# Mutating a nanobody against Bursicon-beta

The target was Bursicon-beta from Thoracicalcarea: MARLRAAGLLLALLTVSGCRAARPQCETIPSTIHITKDEFSSSGQLERTCEGDIPVNKCEGTCSSQVQPSVISPSGFNKECSCCKETGLRVREITLTRCFNPDGQQVAGDQGRLTVKLREPSDCRCSRCEN

The starting nanobody, numbered sequentially like the target, was: QVQLQESGGGLVQAGGSLRLSCAASGSTFSTSAFGWYRQAPGKEREFVATITSGGRTRYADSVKGRFTISRDNAKNTVYLQMNSLKPEDTAVYYCAVRLPSPYYGGLSVLYWGQGTQVTVSS

Predicted structure:
Amino acid sequence: MARLRAAGLLLALLTVSGCRAARPQCETIPSTIHITKDEFSSSGQLERTCEGDIPVNKCEGTCSSQVQPSVISPSGFNKECSCCKETGLRVREITLTRCFNPDGQQVAGDQGRLTVKLREPSDCRCSRCEN
Amino acid sequence: QVQLQESGGGLVQAGGSLRLSCAASGSTFSTSAFGWYRQAPGKEREFVATITSGGRTRYADSVKGRFTISRDNAKNTVYLQMNSLKPEDTAVYYCAVRLPSPYYGGLSVLYWGQGTQVTVSS
Repeated sequence: MARLRAAGLLLALLTVSGCRAARPQCETIPSTIHITKDEFSSSGQLERTCEGDIPVNKCEGTCSSQVQPSVISPSGFNKECSCCKETGLRVREITLTRCFNPDGQQVAGDQGRLTVKLREPSDCRCSRCEN
Repeated sequence: QVQLQESGGGLVQAGGSLRLSCAASGSTFSTSAFGWYRQAPGKEREFVATITSGGRTRYADSVKGRFTISRDNAKNTVYLQMNSLKPEDTAVYYCAVRLPSPYYGGLSVLYWGQGTQVTVSS
């Protein structure tokens, strides 16, 4: 006697084995990058190097691609490729809080900080990989 | 661009020594600054040492006197000699190169390799 519960278990196993992997969609996500900036005198001598670990936006995720035969295309193939890319950029100020003289000693006070401008993605989506 | 391949990690007892190597491939080795960073489990990646293209070095306070960074421009290789190792030195060690970034104009960004595990047992 076949049971409906046994049929339900087979369907559940088939759906689990259907290769539904969770893949991150293209999105803007937080990241941290290590930024450095050298500052030089008017004579070109290094005066200090400043650095910091800065939270930034990045674009990350998967996008579709497809290659299929085509009698119309000169190459014989239609190729469609999308990349996770920024659709906008924003500028903000960041402060590098560790500055060092040329001998590698950390500098204190006002010379121990450096404010610079940073451009980062404001939004991301899949778009054509080629510009 | 630059590819970085770390090697020389492993298990070592406290008080022992290891020498890490970082092979860099690319056209800019002799003009680039390099460094070592490390990341212990559950902690943020931290600075260990840096060496300029001219050979000037800088060290984190926790490793001064015990670690030595050096470079061999003929072999495109950066080294970290680690002496008097402590259990607190246990981490993944990353070789890093400082490069300008077109996305962050006027700024440089560190790029690092895959890392090599160093484990110091007590």

All structures and outcomes here were computed rather than measured, with each effect judged from a prediction of the interface.

## R58I/L110T

R58I in CDR2 and L110T in CDR3 together greatly improved predicted binding. Binder R58 had formed a salt bridge with target E51 and rested against F100 and G104, whereas I58 only grazed target L46 and P102 to G104. T110 kept the backbone pairing and packing with target H34 and added hydrogen bonds to it, as a small hydroxyl side chain can. Binder R56 also gained contact with target L46. Either mutation could have driven the gain, and both were carried forward as the running best.

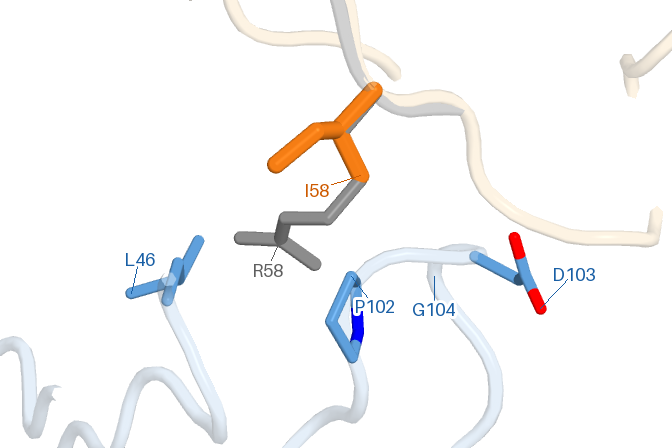
R58I near target L46 and P102 to G104, with the old binder laid onto the new pose (old side chain gray, new orange, target residues blue). Dashes in these pictures mark polar contacts in a single prediction; the description keeps to bonds found in a majority of the models.

## R56L/G106I

Predicted binding was much weaker with R56L in CDR2 and G106I in CDR3. Binder R56 had leaned on target L46, but leucine found no stable partner. I106 pressed against target K37, which glycine had only brushed, and binder Y103 lay against target E86. Losing the arginine's reach or the glycine's flexibility may have outweighed these contacts.

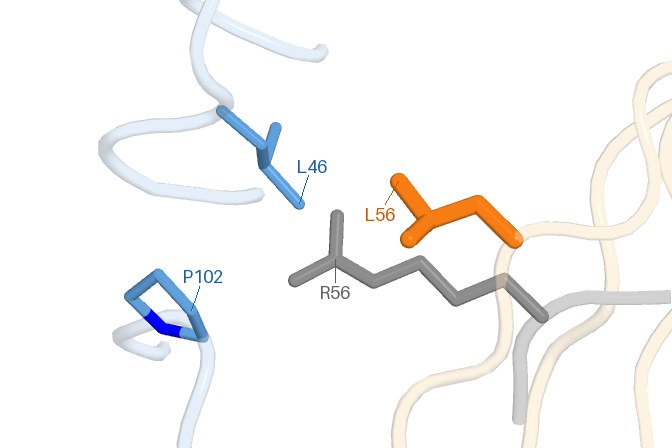
R56L with target L46 and P102.

## R98D/S108A

The CDR3 pair R98D/S108A was computed to be highly unfavorable. Both binder positions had met target T36, R98 through packing and S108 through a backbone hydrogen bond, and the mutant could not be placed reliably. Aspartate may have been repelled by target D38, the salt-bridge partner of R98 in the starting design, although loss of the serine hydroxyl could also have mattered.

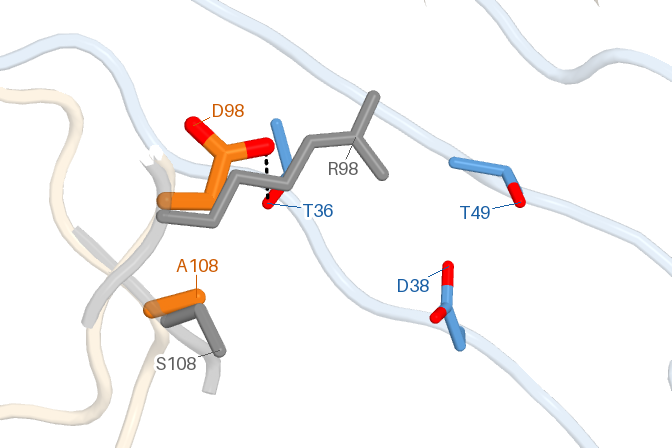
R98D/S108A with target T36, D38 and T49.

## I58R/S108A

Combining the reversion I58R with S108A sharply reduced predicted binding. Binder I58 had sat lightly against target L46 and the P102 to G104 loop, while S108 paired with target T36. No dependable binding mode emerged for the mutant. The result was consistent with a preference for isoleucine at position 58, but S108A prevented a clean comparison.

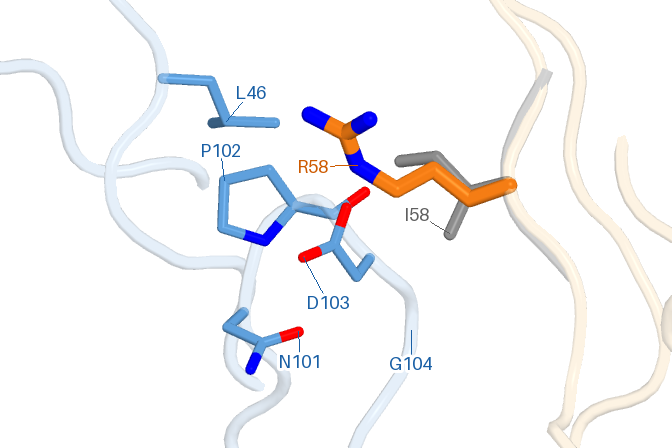
I58R laid onto the earlier design's pose, near target L46 and N101 to G104.

## G106S/L107F

With G106S/L107F in CDR3, the modelled interface deteriorated markedly. Binder S106 hydrogen-bonded to target K37, and F107 added target K117 and L118 to the leucine's partners I35, K37 and V116. Other contacts appeared too, but framework Y37 lost its packing against target H34 and E51, and binder R56 left target L46. The bulkier ring or the less flexible loop may have shifted how the nanobody sat.

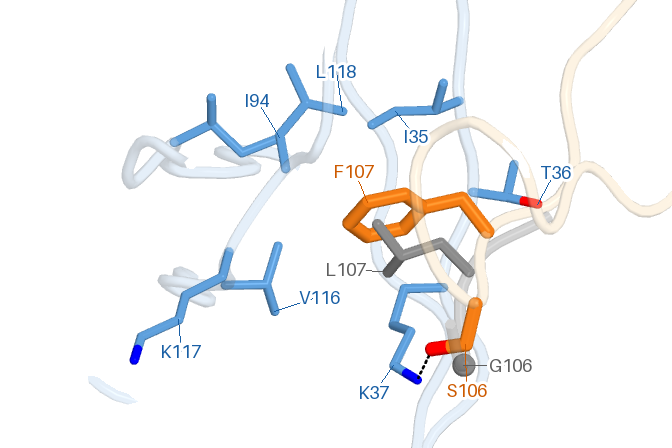
G106S/L107F with target I35 to K37, I94 and V116 to L118.

## Y59F/L107M

Y59F in CDR2 and L107M in CDR3 left predicted binding essentially unchanged. Binder position 59 skimmed target D103 and G104 with or without its hydroxyl. Methionine, flexible and hydrophobic, met the same target I35, K37 and V116 as leucine, although binder R56 lost contact with target L46. Neither mutation was kept.

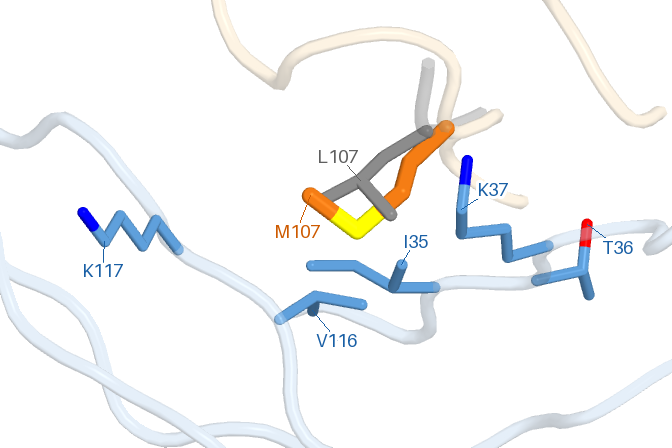
L107M with target I35 to K37, V116 and K117.

## R56I/T110Q

The mutant R56I/T110Q had far weaker predicted binding. Binder R56 had lain against target L46, and T110 had hydrogen-bonded to target H34. The new pose was too uncertain to show what replaced these contacts. Glutamine is polar but longer than threonine, so it may have missed the geometry at H34, while isoleucine may have been too short to reach L46.

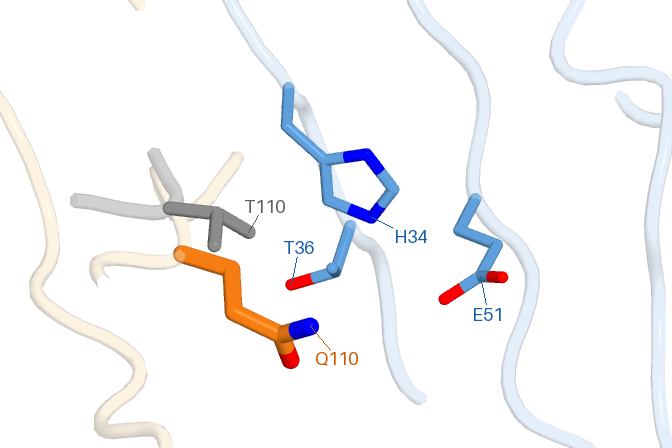
T110Q with target H34, T36 and E51.

## I58E/T110Q

I58E/T110Q was computed to be strongly unfavorable. The mutations altered the binder's light contact with target L46 and P102 to G104 and its hydrogen-bonding site at target H34, and no trustworthy pose resulted. Glutamate near target D103 could have caused charge repulsion, but T110Q, shared with the previous mutant, was also a plausible cause.

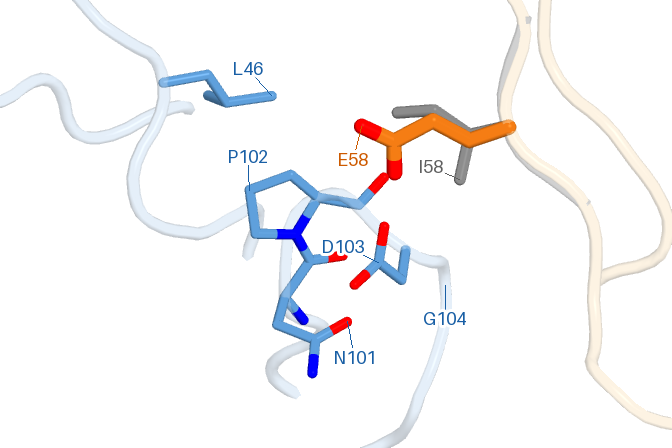
I58E laid onto the earlier design's pose, near target L46 and N101 to G104.

## L107H/V109A

Predicted binding fell steeply with L107H/V109A in CDR3. Binder L107 had covered target I35, K37 and V116, and V109 had covered target I33. The mutant's placement was unresolved, but a polar histidine and a small alanine would probably bury this largely hydrophobic strand surface less well.

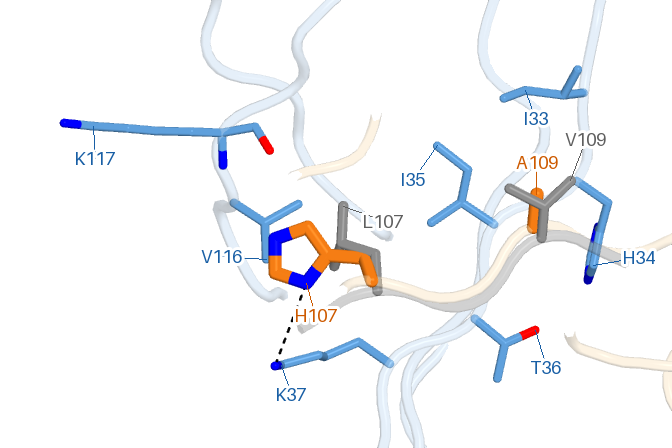
L107H/V109A with target I33 to K37, V116 and K117.

## R98Y/T110R

R98Y/T110R greatly reduced predicted binding. Binder R98 and T110 had contacted T36 and H34, neighbors on one face of a target strand. A rigid ring and a long arginine may have crowded that face, though without a reliable pose the contacts could not explain the loss.

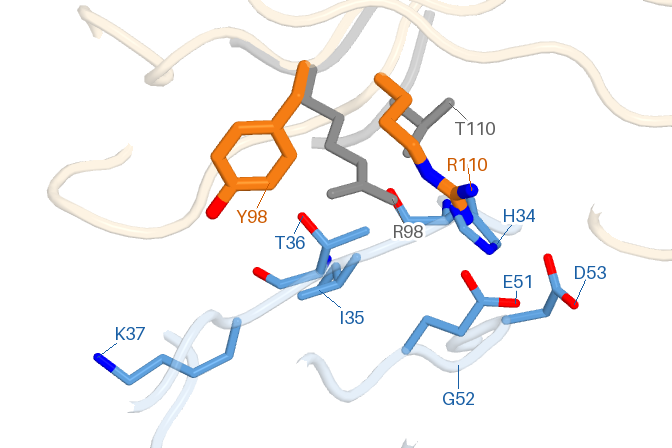
R98Y/T110R laid onto the earlier design's pose, near target H34 to K37 and E51 to D53.

## R98F/Y104F

Predicted binding was about the same after R98F/Y104F in CDR3. Binder F98 kept the contact with target T36, while F104 retained target L118 and added I33. Neither the charge at 98 nor the hydroxyl at 104 seemed essential in this background. Tolerance of a ring at 98 also suggested T110R as the likelier problem in the preceding mutant. The running best remained R58I/L110T.

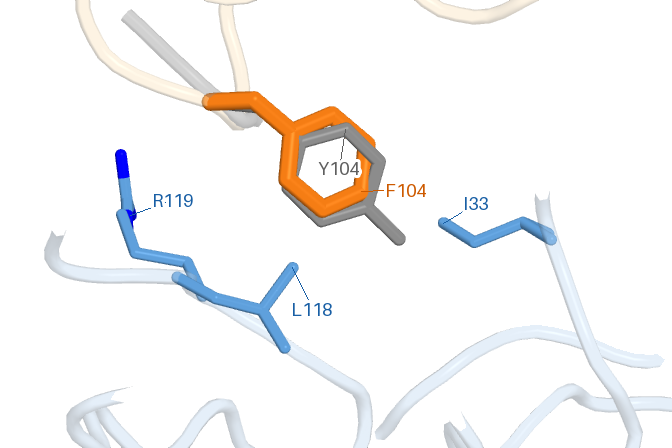
Y104F with target I33, L118 and R119.

## S108A/T110R

The modelled interface deteriorated severely with S108A/T110R. Both binder residues kept their backbone hydrogen bonds, to target T36 and H34 respectively. R110 lost the threonine's additional bond to the H34 backbone, but reached T36 and formed a salt bridge with target E51. That lost bond may have mattered more than the new charge pair, or alanine may have supported the extended strand less well than serine.

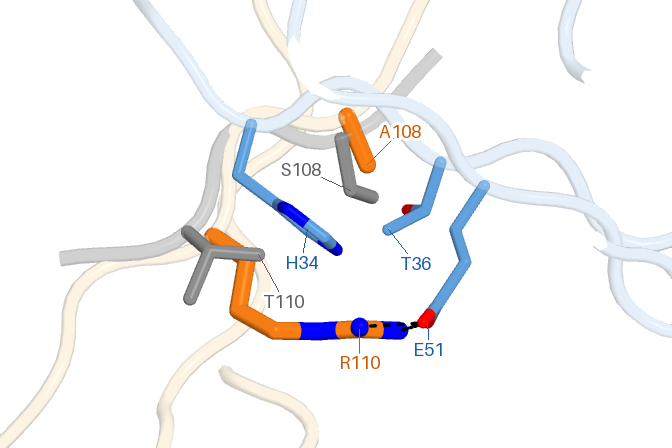
S108A/T110R with target H34, T36 and E51.

## Y103E/S108T

Predicted binding was stronger with Y103E/S108T in CDR3. Binder Y103 had hydrogen-bonded to target E86 and touched L89, whereas E103 lay loosely beside target R119 to P121. T108 preserved the backbone bond to target T36. Binder Y104 gained packing with target V56 and E120 and a hydrogen bond to the N57 backbone, while binder L107 lost target K37.

Threonine's preference for strands may have steadied the pairing, or the change at 103 may have let Y104 settle more closely. Both mutations joined the running best.

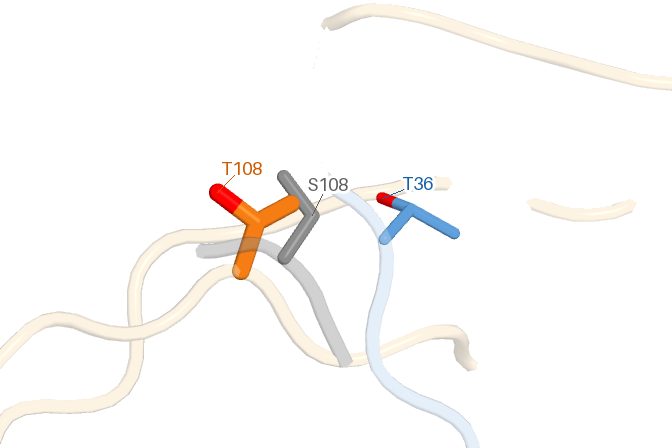
S108T with target T36.

## R98K/V109I

R98K/V109I reduced predicted binding. In the new running best, binder R98 touched target T36, formed a salt bridge with D38 and hydrogen-bonded to T49. Lysine kept only the T36 contact, perhaps because it lacks arginine's broad hydrogen-bonding group. Binder V109 had rested on target I33, but the larger isoleucine merely brushed I33 to I35. Binder F47, T52 and I58 also lost packing partners, suggesting a wider shift.

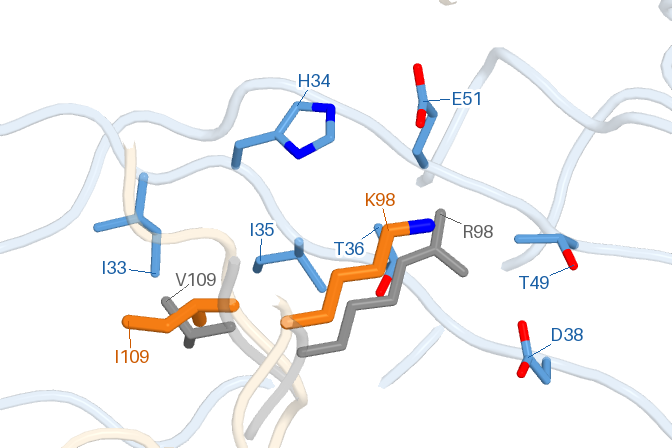
R98K/V109I with target I33 to T36, D38, T49 and E51.

## I58T/R98P

I58T/R98P was computed to be very unfavorable. Binder I58 had nestled among target L46, R48, T49 and P102, and R98 had engaged target T36, D38 and T49. Neither replacement held a lasting contact, and binder Y37, F47 and T52 lost packing as well. Threonine offers less hydrophobic surface, and proline may have distorted the base of CDR3.

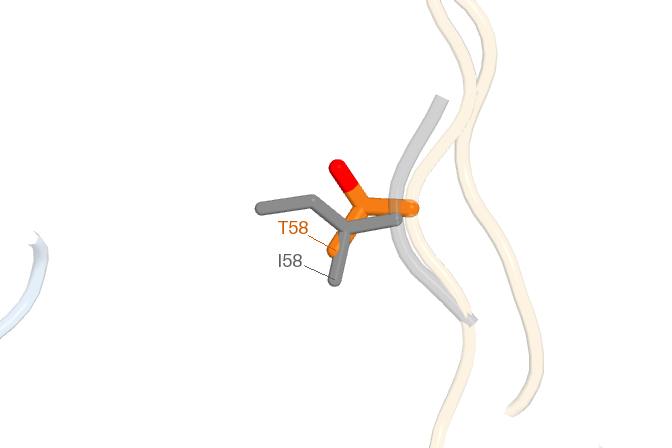
I58T, with the old binder laid onto the new pose and no target residue close enough to draw.

## The best design

The overall best carried R58I/Y103E/S108T/L110T, with a confidently modelled interface and much stronger predicted binding than the start.

Its sequence was: QVQLQESGGGLVQAGGSLRLSCAASGSTFSTSAFGWYRQAPGKEREFVATITSGGRTIYADSVKGRFTISRDNAKNTVYLQMNSLKPEDTAVYYCAVRLPSPEYGGLTVTYWGQGTQVTVSS

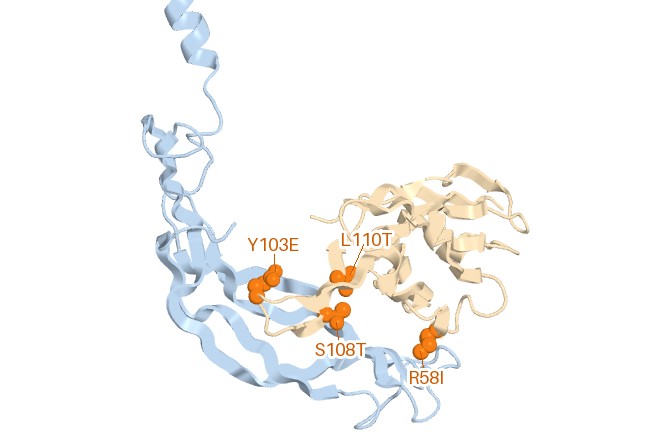
The final complex, with the target pale blue, the binder pale orange and side chains that differ from the start as orange spheres.

## What this target wanted from a binder

The predictions favored a CDR3 that paired with the target's I33 to T36 strand. Threonine suited binder positions 108 and 110, opposite target T36 and H34. Alternating with them, medium-sized hydrophobic side chains fitted best: leucine or methionine at 107 against target I35 and V116, and valine at 109 against target I33. An aromatic residue at binder 104 covered target L118, with glutamate beside it at 103 in the best design.

Around this core, the predictions favored isoleucine at binder 58 and arginine at 56 near target L46. Arginine at binder 98 reached target D38 and T49, although phenylalanine was tolerated in an earlier background. Framework Y37, F47 and W112 supported the interface, while D61 and K64 met the target's P102 to Q105 loop.

The binder changes to avoid were alanine at 108, long side chains at 110, rings at 107, charged or polar residues at 58, aspartate, proline or lysine at 98, and the tested replacements of R56, G106 and V109. Because mutations always came in pairs, each of these single-position preferences remained an inference.